# Mutating a nanobody against cold shock protein CspA

Target, bacterial cold shock protein CspA: MAIGTVKWFNPVKGFGFITPDEGGSDAFVHISAVERAGLSTLQEGQRVNYELQPGRNGKSSAENLSVSE

Starting nanobody: EVQLVESGGGVVQPGGSLRLSCAASGFTFSDNSMYWYRQAAGIERELIASILTDGSTNYVDSVKGRFTISRDNSENTMYLQMNSLRAEDTGLYYCASISLESIFQGGEPDYWGQGTLVTVSS

Modelled complex:
Amino acid sequence: MAIGTVKWFNPVKGFGFITPDEGGSDAFVHISAVERAGLSTLQEGQRVNYELQPGRNGKSSAENLSVSE
Amino acid sequence: EVQLVESGGGVVQPGGSLRLSCAASGFTFSDNSMYWYRQAAGIERELIASILTDGSTNYVDSVKGRFTISRDNSENTMYLQMNSLRAEDTGLYYCASISLESIFQGGEPDYWGQGTLVTVSS
């Protein structure tokens, strides 16, 4: 489980990025993961919990999103 | 050599319909997210619809419910069905592609078509 801050998200492009609190590379987030969390979009600056999961191309993406306070 | 070729544009009356096509070659179509942009005179090009590699579709509010994006990976072709056309839909319509790799690098389109003109007027 990781915590980060939404860097940007564009629901028409269908993806965005989260800046991890612990540092490192920005975490990619696909709109399907946002929808699975019951959200329609993410807002810049929003605090979220997530898990990095391996993607099909060897790149990780953020999954199991929830809003963090 | 990558090519994206739009077709299907034309002149229609308000309330009419058009179906645009974007034929792709030179890359693995199924590995690319596909996008429709439009540009009216004097305005910057705007993203209006997307269809991602998993088949999910997204639209700006101004076209939602009127336009339908689709793709046929076996024909390497993306489509835009435009219904209930309005005068403000007039413009050049471009297809664009973003590879899976470019998505992870910040998501600007890798390739663009030359555009097909849609004119809605009576």

The site centred on CspA's exposed strand residues Phe15, Phe28 and His30. Around them lay a loop carrying Val12 and Lys13, a helical stretch containing Ile31, Ser32 and Glu35, and a polar edge at Asn57 and Lys59.

Nanobody Tyr35 and Ser50 hydrogen-bonded to the backbone of target Lys13 and Val12, respectively, while framework Leu47 rested against both. In CDR3, Ile103 and Phe104 covered the aromatic patch. Numbering is sequential along each chain and follows no antibody scheme.

All structures were generated by a model, and the binding effects were predicted from them rather than measured. Each mutant was built on and compared with the reference, the best design up to that point.

## L52H + L100Y

Predicted affinity decreased with L52H + L100Y, and the starting design remained the reference. Leu52 in CDR2 had lain against target Gly14 and His30, and Leu100 in CDR3 against target Asn57. Both leucines became more polar rings, but the mutant could not be placed reliably, leaving the cause open.

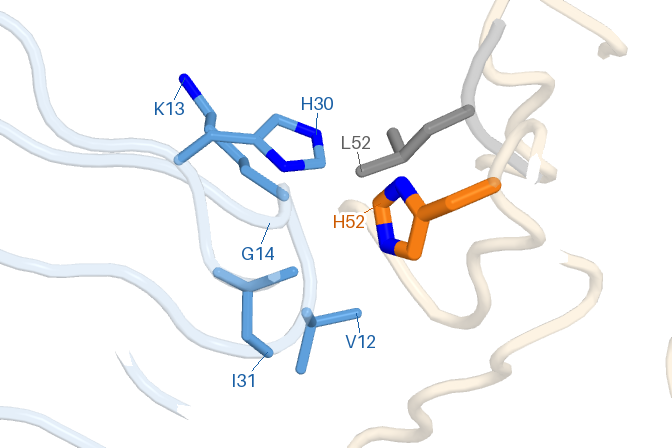
L52H is shown with the old side chain in gray, the new one in orange, and target residues including Gly14 and His30 in blue. Only one of the repeated predictions is pictured each time, with dashes for its possible hydrogen bonds; the description keeps to bonds found in a majority of the models.

## S56R + I98M + I103M

The modelled interface improved with S56R + I98M + I103M, which became the reference. In CDR2, Ser56 had only grazed target His30 and Ile31, whereas the longer, positively charged Arg56 reached target Ser32 and formed a salt bridge with Glu35. In CDR3, Met98 met target Phe15 where Ile98 had lacked a steady partner, and Met103 retained the contacts with target Phe15 and Phe28. Nanobody Leu52 lost its packing against target Gly14 and His30.

The new charge pair and the fit of flexible methionine against an aromatic ring probably outweighed that loss, although no mutation was tested alone.

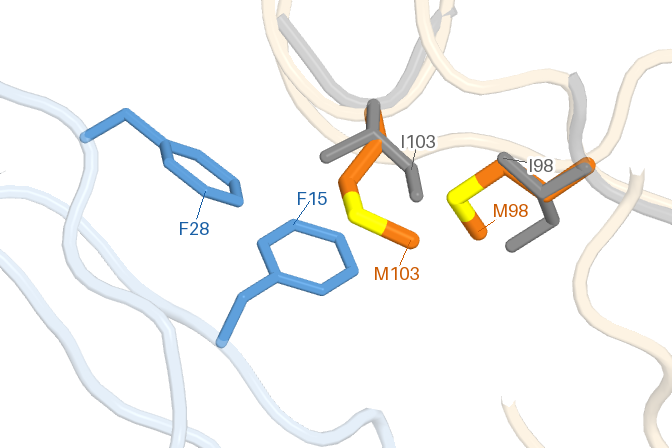
I103M and I98M are shown beside target Phe15 and Phe28.

## E101Q + M103F + G107M

Predicted binding was sharply reduced by E101Q + M103F + G107M. Nanobody Met103 had covered target Phe15 and Phe28, nanobody Gly107 had made a backbone hydrogen bond to target Lys13, and nanobody Glu101 had only brushed target Lys59. No dependable binding arrangement emerged. A rigid ring at 103 or a side chain replacing glycine may have distorted CDR3.

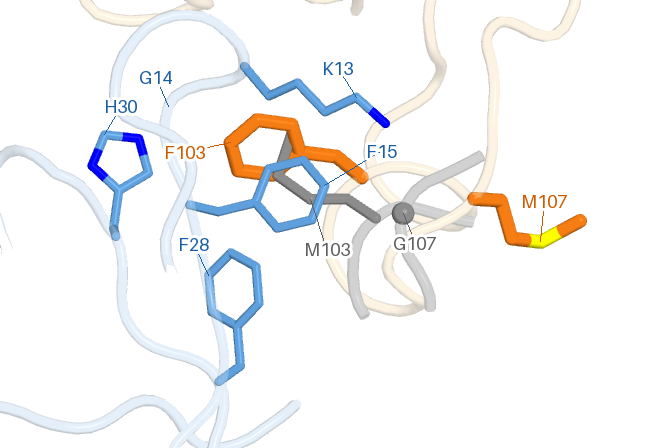
M103F and G107M appear with target Lys13, Phe15 and Phe28.

## M98I + M103F

M98I + M103F had a strongly negative predicted effect. It replaced both nanobody methionines lying against target Phe15, and the complex became too uncertain to interpret. Phenylalanine can stack on aromatic partners, but this patch may have been better served by side chains able to bend around its rings.

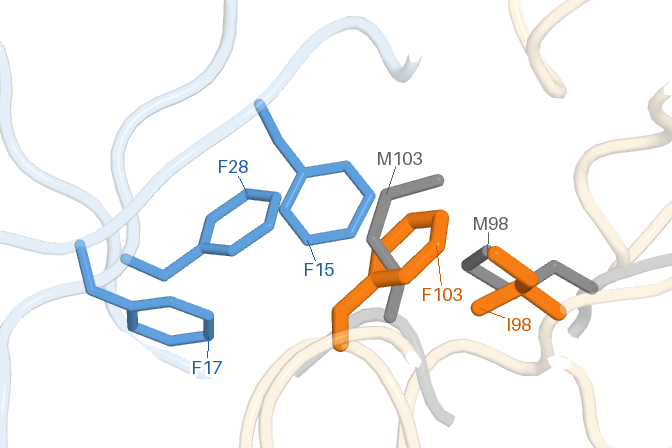
M103F and M98I are drawn near target Phe15, Phe17 and Phe28.

## M98W + M103V + E108F

With M98W + M103V + E108F, predicted affinity decreased steeply. The methionines on the target's aromatic patch gave way to a much bulkier residue and a shorter, branched one, while nanobody position 108 lost the charge that had paired with target Lys13. Without a trustworthy model of the complex, these possible costs could not be separated.

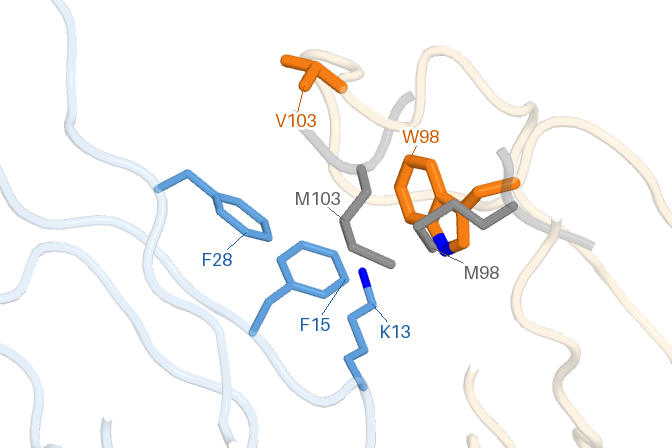
M103V and M98W are overlaid on the reference pose near target Lys13, Phe15 and Phe28.

## R56S + M103I + F104R

R56S + M103I + F104R was predicted to diminish binding greatly, and the nanobody's position was left unresolved. Restoring Ser56 removed the arginine that had bridged to target Glu35. Nanobody Phe104 had lain against target Phe28 and Lys59, so arginine there may also have been repelled by the lysine.

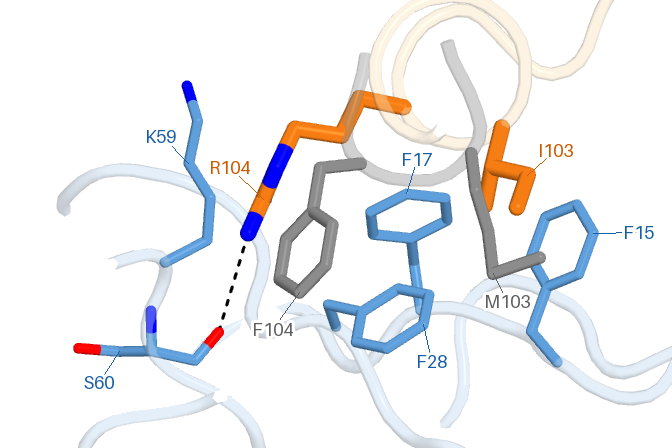
F104R and M103I are shown with target Phe15, Phe28 and Lys59.

## Y35D + F104Q + G106Y

The modelled interface deteriorated severely with Y35D + F104Q + G106Y. Tyr35 in CDR1 had both leaned on target Lys13 and bonded to its backbone, a reach that aspartate probably could not match. In CDR3, the mutations removed the ring beside target Phe28 and added bulk where Gly106 had skimmed target Trp8 and Phe17. The new contacts could not be established.

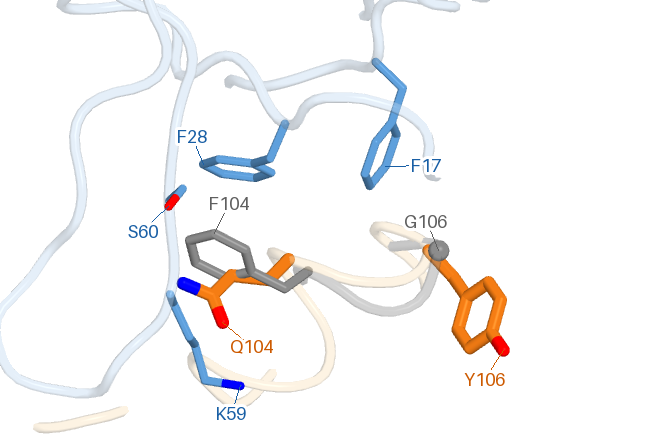
F104Q and G106Y are superimposed on the reference pose beside target Phe17, Phe28 and Lys59.

## M98I + F104D

Predicted binding was reduced with M98I + F104D. Nanobody Asp104 gained a salt bridge to target Lys59 but gave up Phe28, and nanobody Ile98 no longer held target Phe15. In CDR2, Leu52 recovered its contacts with target Gly14 and His30 while Arg56 slipped off target Ser32. The added charge pair apparently did not repay the lost coverage of the aromatic patch.

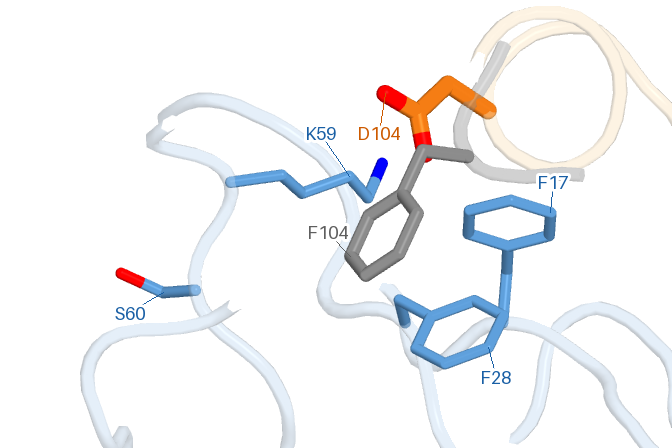
F104D is drawn among target Phe17, Phe28, Lys59 and Ser60.

## F104Q + P109Y

Predicted affinity increased with F104Q + P109Y, and both mutations entered the reference. Nanobody Gln104 kept phenylalanine's contacts with target Phe28 and Lys59 and added a hydrogen bond to Asn57. Nanobody Tyr109 made only glancing contact with target Lys13, where proline had had no steady partner.

Elsewhere in the nanobody, Ser50 settled against target Val12, Asn58 bonded to the backbone of target Pro11, and Leu100 reached target Phe28. The bonds from nanobody Gly107 and Glu108 to target Lys13 were lost. Glutamine plausibly suited the boundary between aromatic and polar surface, which suggests that the earlier F104Q mutant had suffered from its accompanying mutations.

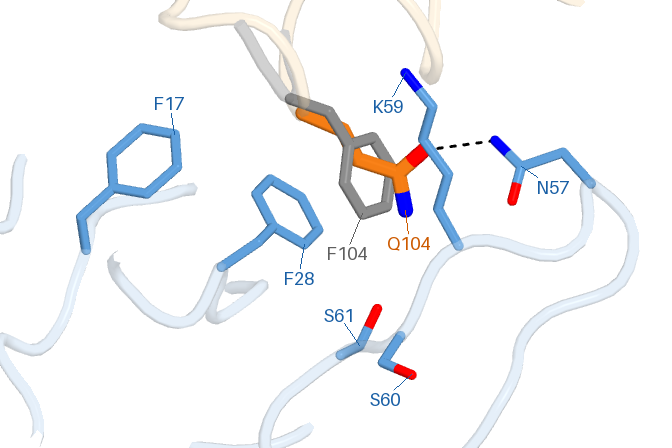
F104Q appears with target Phe28, Asn57 and Lys59.

## Y59K + M98Y + G106L

The predicted effect of Y59K + M98Y + G106L was strongly negative. Nanobody Met98 had rested on target Phe15, whereas nanobody Tyr59 and Gly106 had been marginal to the interface. No reliable complex was obtained. As with the earlier tryptophan, a ring at 98 may have fitted poorly, though losing a loop glycine could also have mattered.

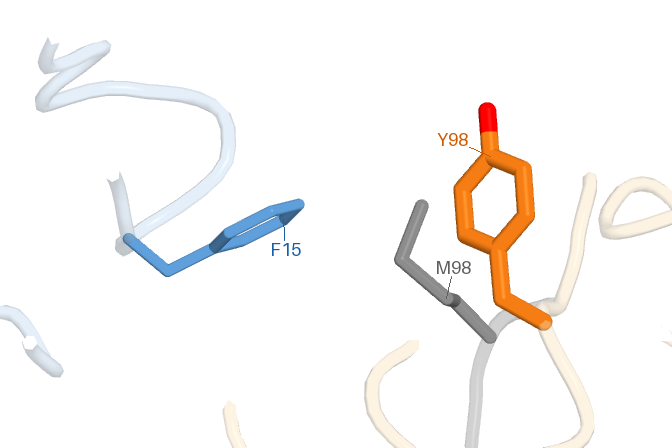
M98Y is laid onto the reference pose next to target Phe15.

## N58V + Q104D + G107I

N58V + Q104D + G107I greatly reduced predicted binding and left the binding geometry uncertain. It removed the amides through which nanobody Asn58 and Gln104 had bonded to target Pro11 and Asn57, respectively. It also put a branched side chain at nanobody position 107, on the fringe of target Phe15, possibly restricting the loop.

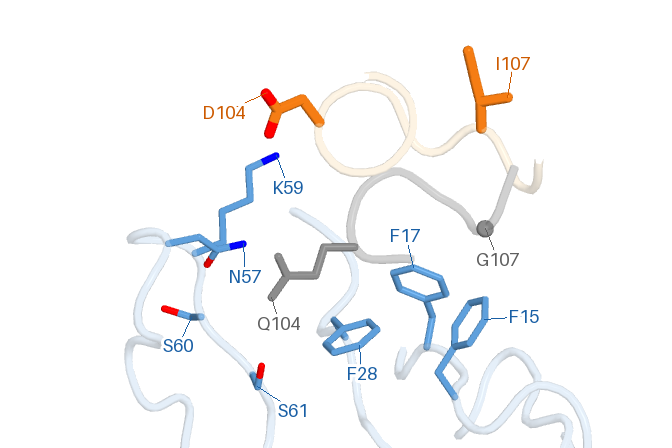
Q104D and G107I are overlaid on the reference pose with target Phe15, Phe28, Asn57 and Lys59.

## S50K + N58Y + Y59F

A large decrease in predicted affinity followed S50K + N58Y + Y59F. Nanobody Ser50 and Asn58 had sat close enough to bond to the backbone of target Val12 and Pro11, with nanobody Tyr59 at the periphery. Lysine and tyrosine may have crowded that close approach, but no credible placement was available to confirm it.

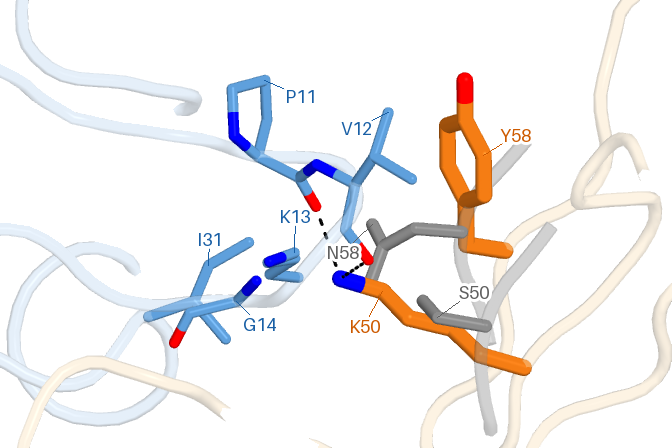
S50K and N58Y are shown by target Pro11, Val12 and Lys13.

## D31S + N58G + Q105R

D31S + N58G + Q105R was predicted to boost binding and became the reference. Nanobody Gly58 gave up asparagine's hydrogen bond and packing at target Pro11, keeping only a light touch on Val12. Nanobody position 31 still had no steady contact, and Arg105, like the glutamine before it, merely brushed target Lys59. The contacts did not explain the gain, but they showed that the Pro11 bond was dispensable in this model.

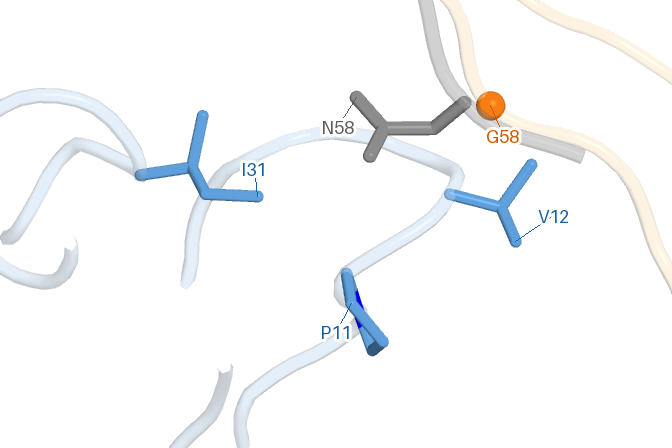
N58G is drawn with target Pro11, Val12 and Ile31.

## S50Y + M103Y + Q104I

With S50Y + M103Y + Q104I, the modelled interface deteriorated greatly. Large rings replaced the nanobody's small serine at target Val12 and its flexible methionine at target Phe15 and Phe28, while isoleucine could not supply glutamine's hydrogen bond to target Asn57. Any of these could have contributed, as the mutant found no convincing orientation.

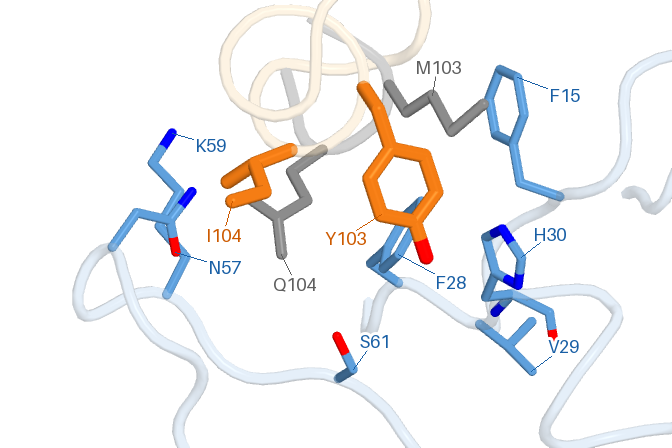
M103Y and Q104I are superimposed on the reference pose near target Phe15, Phe28, Asn57 and Lys59.

## L52W + G107A + Y109V

Predicted binding was much reduced by L52W + G107A + Y109V. Where nanobody Leu52 had made only faint contacts, Trp52 lay against target Val12, Lys13, Gly14 and Ile31 and bonded to the Lys13 backbone. Framework Val60 also reached target Val12.

However, nanobody Arg56 lost its contact with target Ile31, and in CDR3, Ala107 only grazed target Lys13 while Val109 had no steady partner. These modest losses did not account for so large a drop, and the richer contacts at 52 proved a poor guide to the outcome.

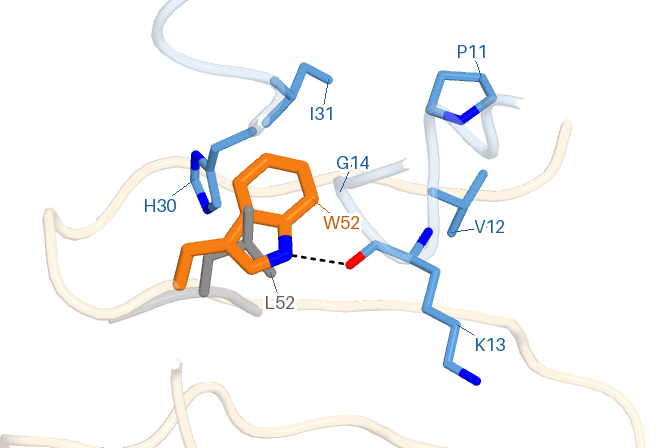
L52W appears beside target Val12, Lys13, Gly14 and Ile31.

## Y35F + R56Q + Y59F

Y35F + R56Q + Y59F was predicted to diminish binding severely, and no reliable complex emerged. Although similar in shape, the replacements deleted the hydroxyl of nanobody Tyr35, which had bonded to the target Lys13 backbone, and the charge of nanobody Arg56, which had paired with target Glu35. These seemed likelier causes than the change to peripheral nanobody Tyr59.

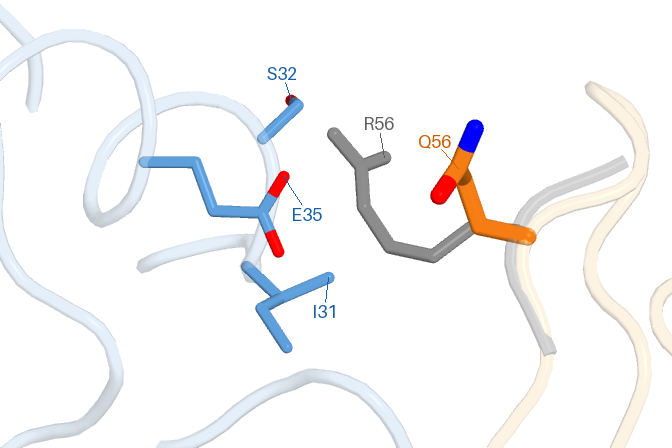
R56Q is laid onto the reference pose beside target Ile31, Ser32 and Glu35.

## S50N + L100G + Y109F

Predicted affinity decreased sharply with S50N + L100G + Y109F, so the reference stood. Nanobody Ser50 had bonded to target Val12, nanobody Leu100 had covered target Phe28, and nanobody Tyr109 had scarcely met target Lys13. Asparagine may have been too large, or glycine may have uncovered the ring and loosened CDR3, but the mutant's placement was too uncertain to tell.

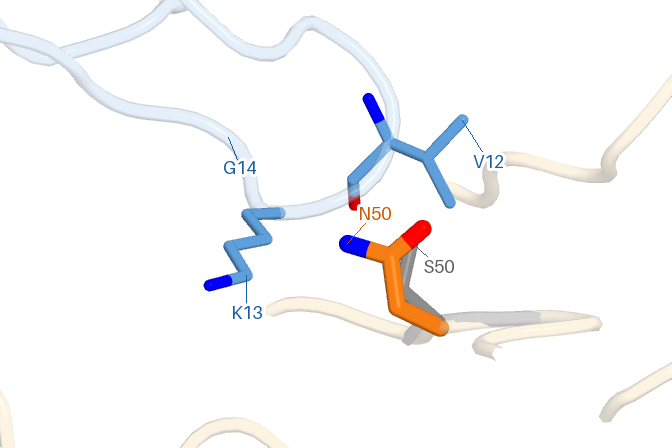
S50N is overlaid on the reference pose with target Val12, Lys13 and Gly14.

## The final design

The best design carried D31S + S56R + N58G + I98M + I103M + F104Q + Q105R + P109Y. Its predicted binding was greatly improved over the start, and its interface was modelled with moderate confidence.

Final nanobody: EVQLVESGGGVVQPGGSLRLSCAASGFTFSSNSMYWYRQAAGIERELIASILTDGRTGYVDSVKGRFTISRDNSENTMYLQMNSLRAEDTGLYYCASMSLESMQRGGEYDYWGQGTLVTVSS

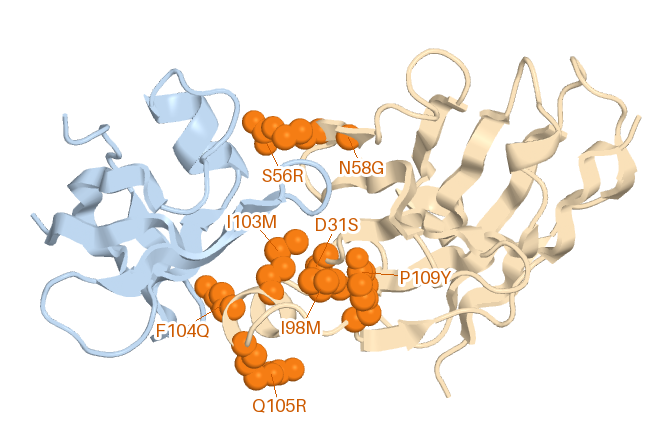
The final complex is shown with CspA in pale blue, the nanobody in pale orange, and side chains that differ from the start as orange spheres.

## What the predictions favored against CspA

The predictions favored flexible, nonaromatic hydrophobic side chains over target Phe15 and Phe28, supplied by nanobody Met98, Leu100 and Met103. At the edge of that patch, nanobody Gln104 combined packing with a hydrogen bond to target Asn57. A long cation, nanobody Arg56, suited the helix and its Glu35. The target's Val12 and Lys13 loop was held by the hydroxyl-bearing nanobody residues Tyr35 and Ser50, with hydrophobic support from Leu47.

Because mutations always came in groups, the warnings remained inferences. The predictions disfavored mutants with rings at nanobody positions 98 or 103, larger residues at 50, charges at 104, or replacements for Tyr35, Arg56, Gly106 or Gly107. Above all, they favored keeping the aromatic patch covered while preserving the polar anchors around it.